Side-chain changes in a minibinder for a family 4 glycosyl transferase

The target is a family 4 glycosyl transferase from Pseudomonadota.

Target sequence: MRVLHVFKTYYPDTFGGVERTIHAIAKGAGLHDIQSDVLSLSREPIANSVEFDDHMAHKAKLDFEFASTGFSRAAVTKFKQLSAGSDIVHYHFPWPFMDLLHVLHPPGKPTVVT

Starting binder sequence: MSEEEAKEEGKELIREFAREVYKDLPEALEILVEKLEKGDTLVESALGILARLLIDEAAKINLDVHYWAAENYDEFLEIFKKELKEVVEELKAQ

The two are predicted to dock like this:
């Protein structure tokens, strides 16, 4: 089973409460043979992906911000690819751009929102 | 500022927003407009969220537009959809 987590920011770019929660969920899921991927924005990504012990963090370059909301062409492309390869998509609030991702490429599989 | 002036400034703010989004996400915005014209309810909801983000951003730019849009949300949303469609068609034709 594979779970895609979607949030505006993630390790190692930012170390906030939602990021800690995603990391803890991914780590705990790994103990139950659940593979986790995390899609997030990065202003200047050093790499397309960052490997953790039990999951992968995929970075999409931030193109611009509007109303404190980040927008990304790469996020649209990566979301399509990663959601197609996953069994569950977990959206983490707040990041209003996620609604655009969902509308553009509906996953066609179970989704979770927190 | 008068209500009519706030409304006109609001139209310009919507058009500027649409141009900025189209610059980086042209195909995505074209798809949203197509789905909107077909009455897609998920697109209606997503556009409502974008409209609310723009109302919040307006508070940094023009408080009269912000208050008018917040107090007249249904009218603002209809203007938002109309202006978004118009800008996308204009840019697509270039």
């Amino acid at each position: 089973m594979r779970v895609l987590h979607v949030f505006k920011t993630y390790y190692p770019d930012t170390f906030g409460g939602v990021e800690r929660t995603i990391h803890a969920i991914a780590k705990g899921a790994g103990l139950h043979d659940i593979q986790s991927d995390v899609l997030s924005l990065s202003r200047e990504p050093i790499a397309n992906s960052v490997e953790f012990d039990d999951h992968m963090a995929h970075k999409a370059k931030l193109d611009f911000e509007f109303a404190s909301t980040g927008f990304s062409r790469a996020a649209v492309t990566k979301f399509k690819q990663l959601s197609a390869g996953s069994d569950i998509v977990h959206y983490h609030f707040p990041w209003p751009f996620m609604d655009l991702l969902h509308v553009l490429h509906p996953p066609g599989k179970p989704t979770v929102v927190t | 500022m008068s209500e009519e002036e706030a409304k006109e400034e609001g139209k310009e703010l919507i058009r500027e927003f649409a141009r900025e989004v189209y610059k980086d996400l042209p195909e995505a915005l074209e798809i949203l407009v197509e789905k909107l014209e077909k009455g897609d309810t998920l697109v209606e909801s997503a556009l409502g969220i974008l409209a609310r983000l723009l109302i919040d951003e307006a508070a940094k730019i023009n408080l009269d537009v912000h208050y008018w849009a917040a107090e007249n949300y249904d009218e603002f949303l209809e203007i938002f959809k109309k202006e978004l469609k118009e800008v996308v068609e204009e840019l697509k034709a270039q």

Every structure and every effect on binding described here is computed, not measured.

The first step is L42D, in the binder's third helix, where leucine only grazes target V103. The interface is predicted to be far more stable, and this variant becomes the incumbent, the design on which further mutations are made. Aspartate also just grazes V103, so the contacts do not explain the gain.

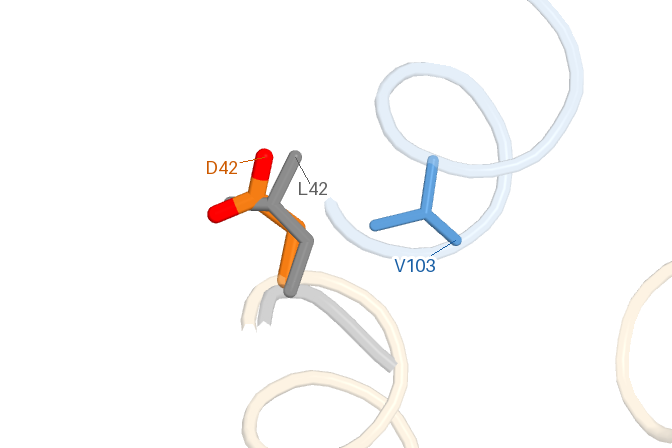
L42D beside target V103, with the old side chain gray, the new one orange and the target residue blue. In every panel, a dashed line is a polar contact in that particular model; a bond that most other predictions lack is treated as absent in the text.

F17V changes a first-helix phenylalanine that rests against target F66. The binder is expected to attach far less firmly, and the incumbent stays. No reliable binding arrangement emerges, plausibly because valine cannot replace the ring's broad hydrophobic contact.

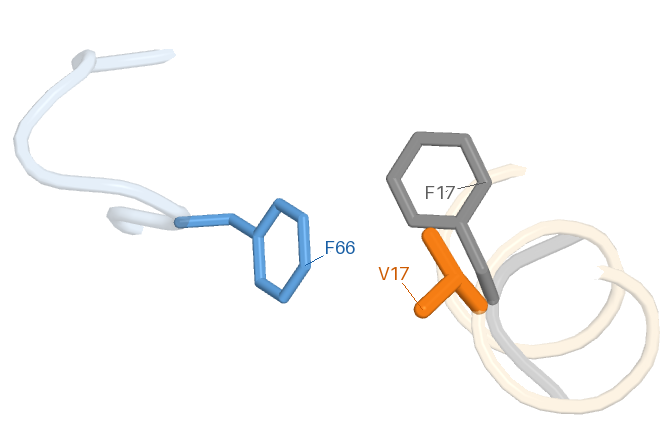
F17V beside target F66.

I49L and L53F come together in the third helix, where I49 touches target D99 and L53 meets target F66, A67, T69 and P96. The model expects binding to fall sharply, so neither is kept. The variant cannot be placed with confidence. A ring at 53 may crowd the target, though the two effects cannot be separated.

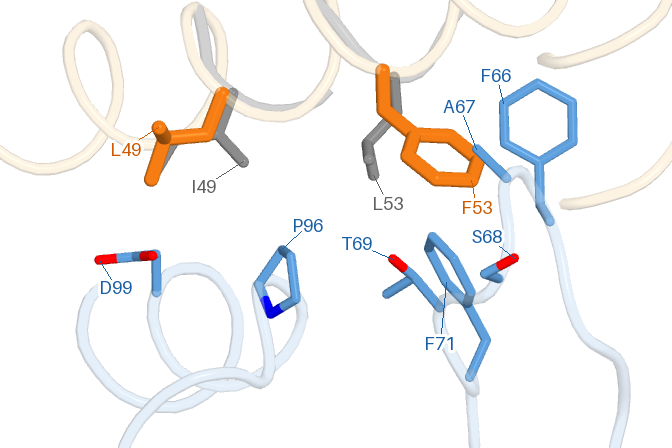
I49L and L53F overlaid on the incumbent's pose, near target F66, A67, T69, P96 and D99.

The next step pairs I49S with L50F, replacing the isoleucine against target D99 and a leucine against target F71 and L100. The pair is predicted to strengthen binding, and both join the incumbent. S49 touches target P96 and hydrogen-bonds to D99, while F50 keeps leucine's partners and adds P96. A hydroxyl suits a carboxylate and a ring suits a hydrophobic patch, so either or both may help.

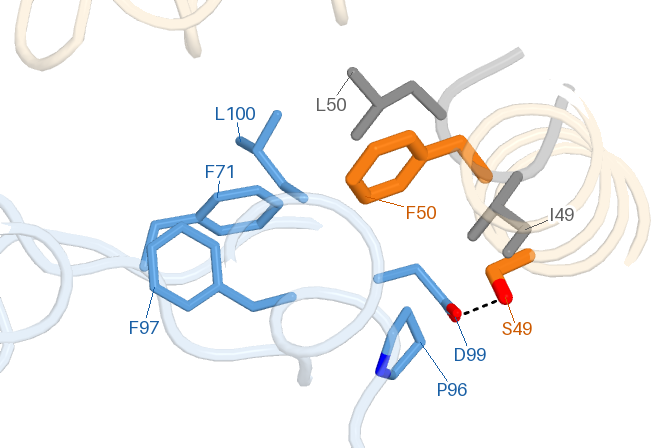
I49S and L50F among target F71, P96, F97, D99 and L100.

Farther along the third helix are D56A and E57Y. D56 has no lasting target contact, and E57 leans on target A67. The modelled interface is far less stable, and the pair is dropped. With no dependable structure for the complex, the cause remains open.

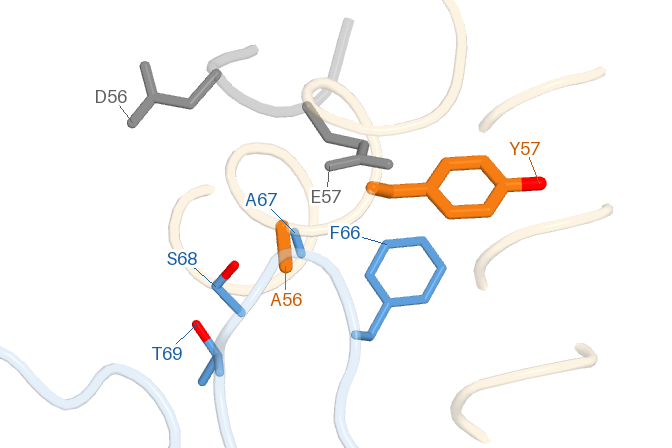
D56A and E57Y overlaid on the incumbent's pose, near target F66, A67, S68 and T69.

A46V and L54F enlarge two third-helix residues that touch target D99 and F66, respectively. Carrying them, the binder is predicted to hold much less firmly, so the incumbent stands. V46 additionally reaches target V103 and F54 stays on F66, but binder F17 and V21 lose target F71, and binder E20 loses F66. The extra bulk may push the first helix out of position.

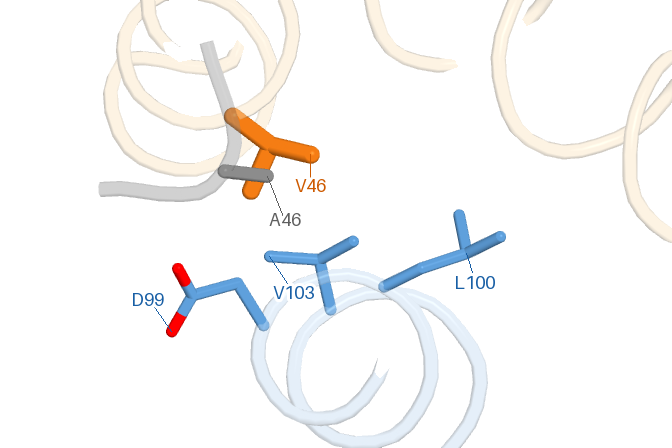
A46V beside target D99, L100 and V103.

I31V trims a second-helix residue lying against target L104. The model expects binding to hold roughly level, and the incumbent keeps isoleucine. Valine still reaches L104, suggesting that the missing methyl group contributes little.

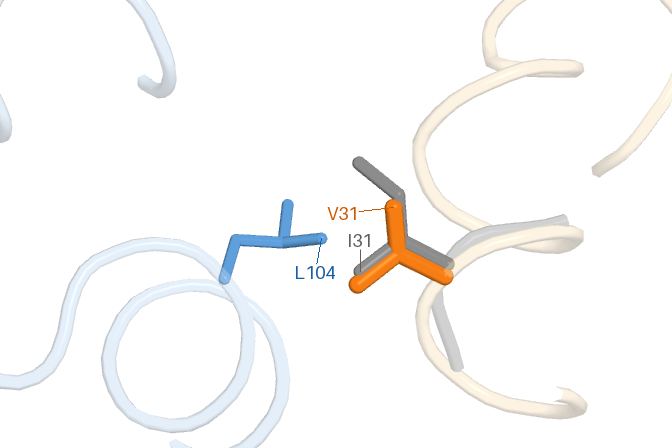
I31V beside target L104.

K35R and S49A alter two hydrogen-bond donors. K35, in the second helix, bonds to the backbone of target V103, and S49 bonds to target D99. This step is predicted to weaken binding and is set aside. Arginine preserves the backbone bond, whereas alanine loses the D99 bond and the contact with target P96. Binder D42 also loses a contact with target H102. The missing hydroxyl is a likely cause, although it is not tested alone.

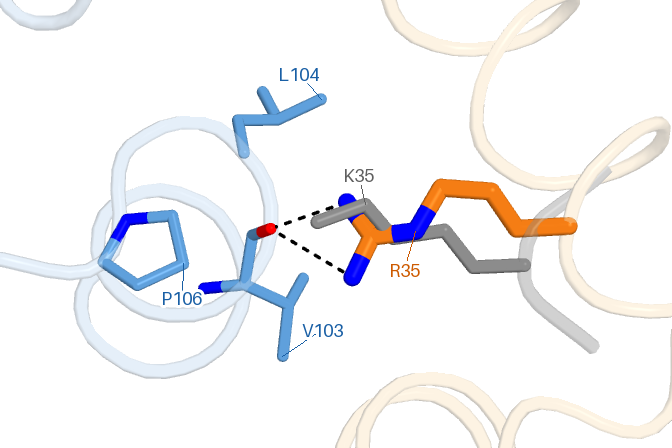
K35R beside target V103, L104 and P106.

T41P changes a residue early in the third helix that makes no persistent contact with the target. The computed interface is more stable, and P41 enters the incumbent. Proline makes no such contact either, so contacts offer no explanation. Its rigidity might help organize the start of the helix.

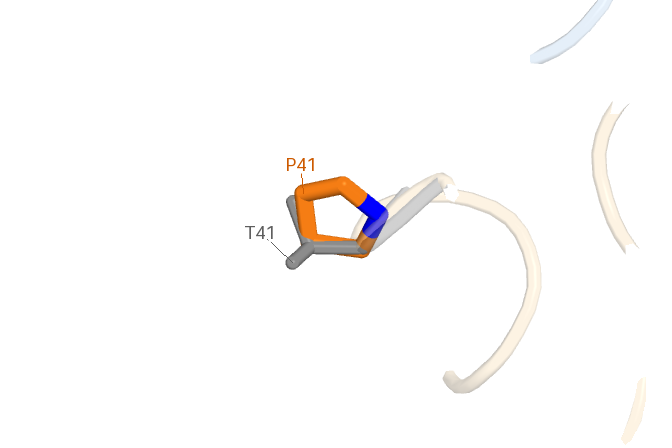
T41P, with no target residue near enough to draw.

V21F and E57F put rings in the first and third helices, where V21 touches target F64 and F71, and E57 touches target A67. The binder is expected to attach far more loosely, and neither is retained. F57 adds target F66, while F21 trades F71 for target L100, and binder L25 also loses F71. Disturbed packing around F71 may outweigh the added contacts.

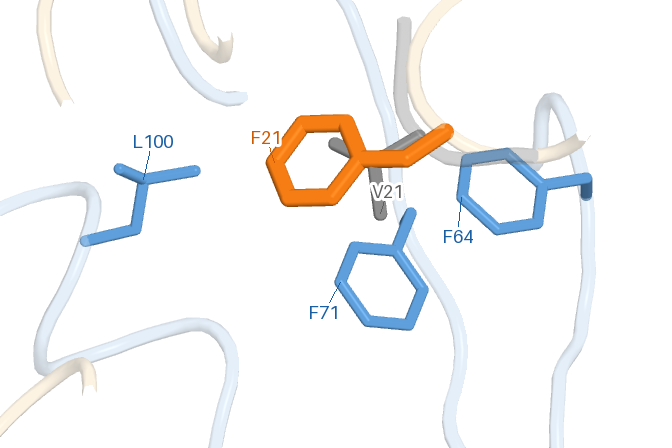
V21F among target F64, F71 and L100.

L13Y comes with K35F. L13, in the first helix, just brushes target F66, and K35 bonds to the backbone of target V103. Predicted binding falls steeply, leaving the incumbent in place. No trustworthy pose results. Phenylalanine cannot supply lysine's hydrogen bond, but the tyrosine may share the blame.

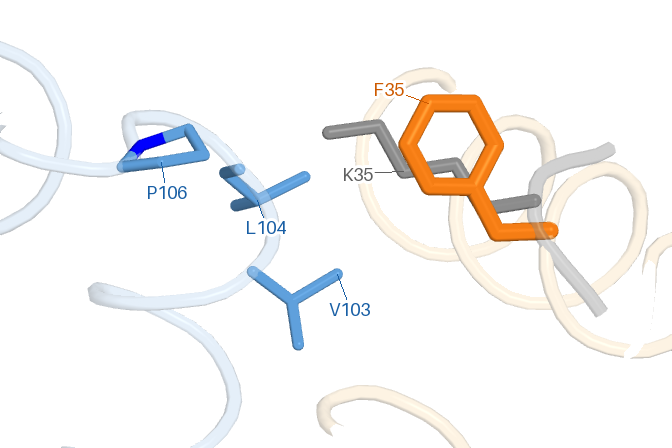
K35F beside target V103, L104 and P106.

A28I enlarges a second-helix alanine against target L104, while S49A replaces the serine bonded to target D99. The pair is predicted to weaken binding greatly and is discarded. I28 still meets L104, but the serine's bond disappears, binder F17 loses target F71, and binder V21 loses target F64. A new salt bridge between binder E27 and target R73 apparently cannot compensate. Both crowding and the lost hydroxyl could contribute.

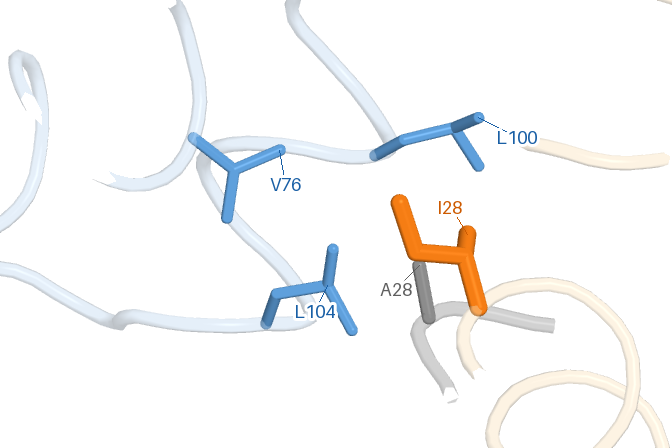
A28I among target V76, L100 and L104.

E16W replaces a first-helix glutamate that skims target F66. The modelled interface is much less stable, so E16 stays. Tryptophan does lie against F66, but binder E20 loses that contact and binder S45 loses its hydrogen bond to target D99. The large ring seems to displace more than it adds.

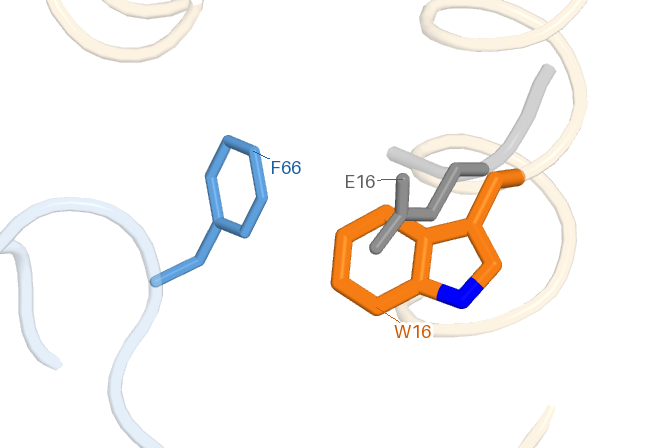
E16W beside target F66.

F17G removes the first-helix ring that now touches both target F66 and F71. The binder is predicted to attach far less firmly, and F17 remains. Glycine hardly reaches F66, and the binder's E20 contact and S45 bond are lost here too. As with valine, the likely cost is losing a large hydrophobic side chain, and glycine may also loosen the helix.

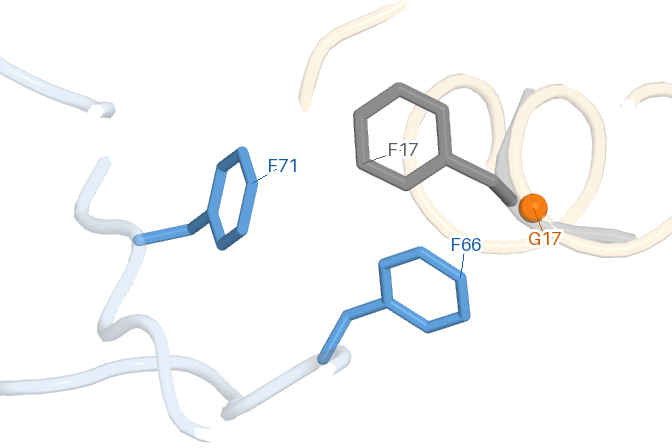
F17G beside target F66 and F71.

S45Y and L53A redistribute bulk along the third helix, where S45 bonds to target D99 and L53 touches target A67 and T69. The model expects binding to rise, and both pass into the incumbent. Y45 gives up the bond but lies against target F93 and D99, while A53 only brushes the target. Binder D42 and K60 gain hydrogen bonds to target H102 and S68, respectively. The helix may seat better, though neither mutation can be credited alone.

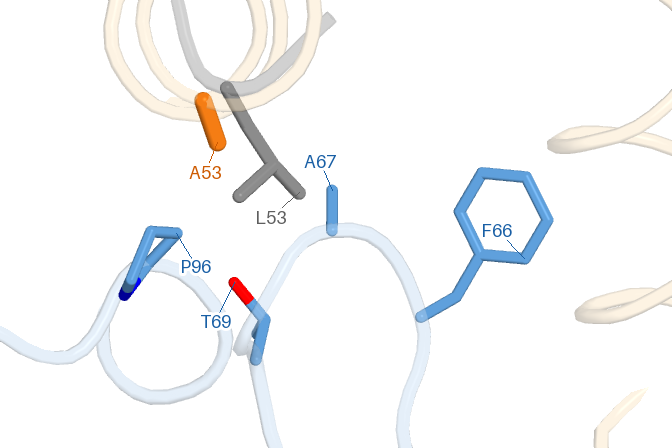
L53A near target F66, A67, T69 and P96.

K35V changes only the second-helix lysine that bonds to the backbone of target V103. It is predicted to weaken binding severely, and lysine is kept. Valine finds no steady partner, and binder L32 loses V103 as well. This suggests that position 35 needs both reach and a hydrogen-bond donor.

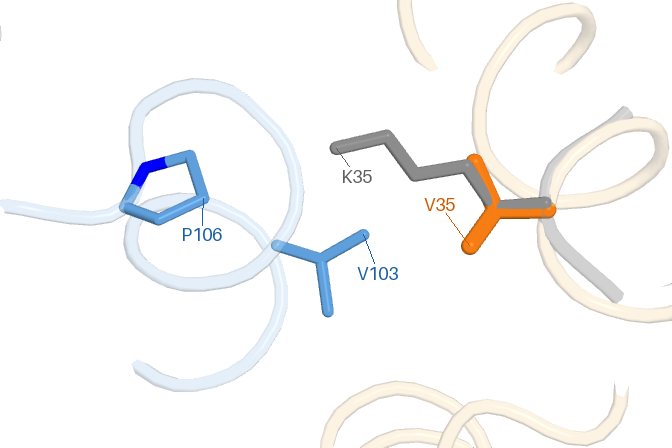
K35V beside target V103 and P106.

D24H, V43A, Y45N and E57K arrive in one step. In the first helix, D24 touches target F64. In the third, V43 meets target V103, Y45 meets target F93 and D99, and E57 meets target A67. The predicted interface is more stable, and all four are adopted. H24 stays on F64, A43 only grazes V103, N45 hydrogen-bonds to D99, and K57 touches target F66 as well as A67. Restoring a bond to D99 or removing a negative charge near target D63 may help, but the contributions are unresolved.

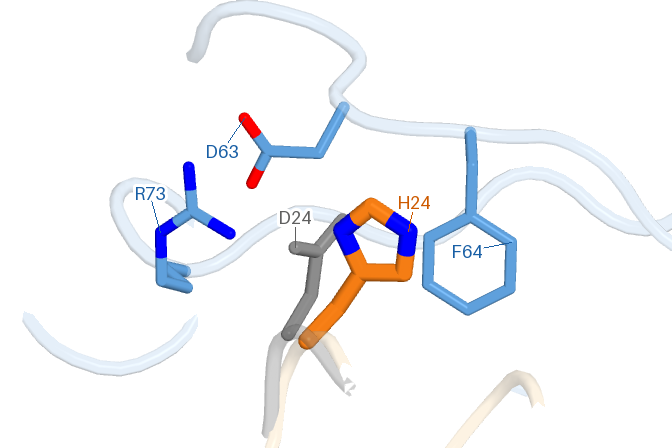
D24H near target D63, F64 and R73.

This incumbent is the best design overall and is predicted to bind far better than the start. It carries D24H, T41P, L42D, V43A, S45N, I49S, L50F, L53A and E57K.

Final binder sequence: MSEEEAKEEGKELIREFAREVYKHLPEALEILVEKLEKGDPDAENALGSFARALIDKAAKINLDVHYWAAENYDEFLEIFKKELKEVVEELKAQ

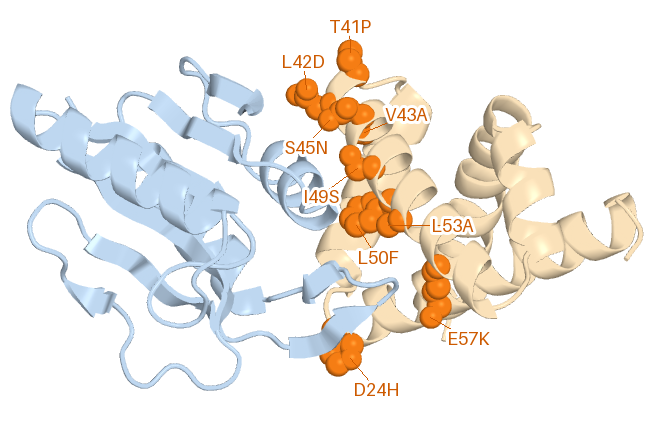
The final complex, with the target pale blue, the binder pale orange and side chains that differ from the start as orange spheres.

The predictions favor a binder that closely covers the target's hydrophobic surface. Binder F17, V21, L25, F50 and L54 carry much of the packing on target F66, F71, P96, F97 and L100, with the clearest evidence for a large ring at 17. Binder A28 and I31 cover target L104, and valine serves about equally at 31.

They also favor specific polar side chains on the binder: a long donor at 35 for the backbone of target V103, aspartate at 42 beside target H102, and compact donors at 45 and 49 for target D99, though support for those two comes from combined mutations. Proline at 41 is favored without a direct contact.

The changes to avoid, by these predictions, are shrinking F17, removing the donor at 35 and placing tryptophan at 16. Added bulk at binder positions 13, 21, 28, 46, 53 or 54, or a ring at 57, also deserves caution, although each appears only alongside another mutation.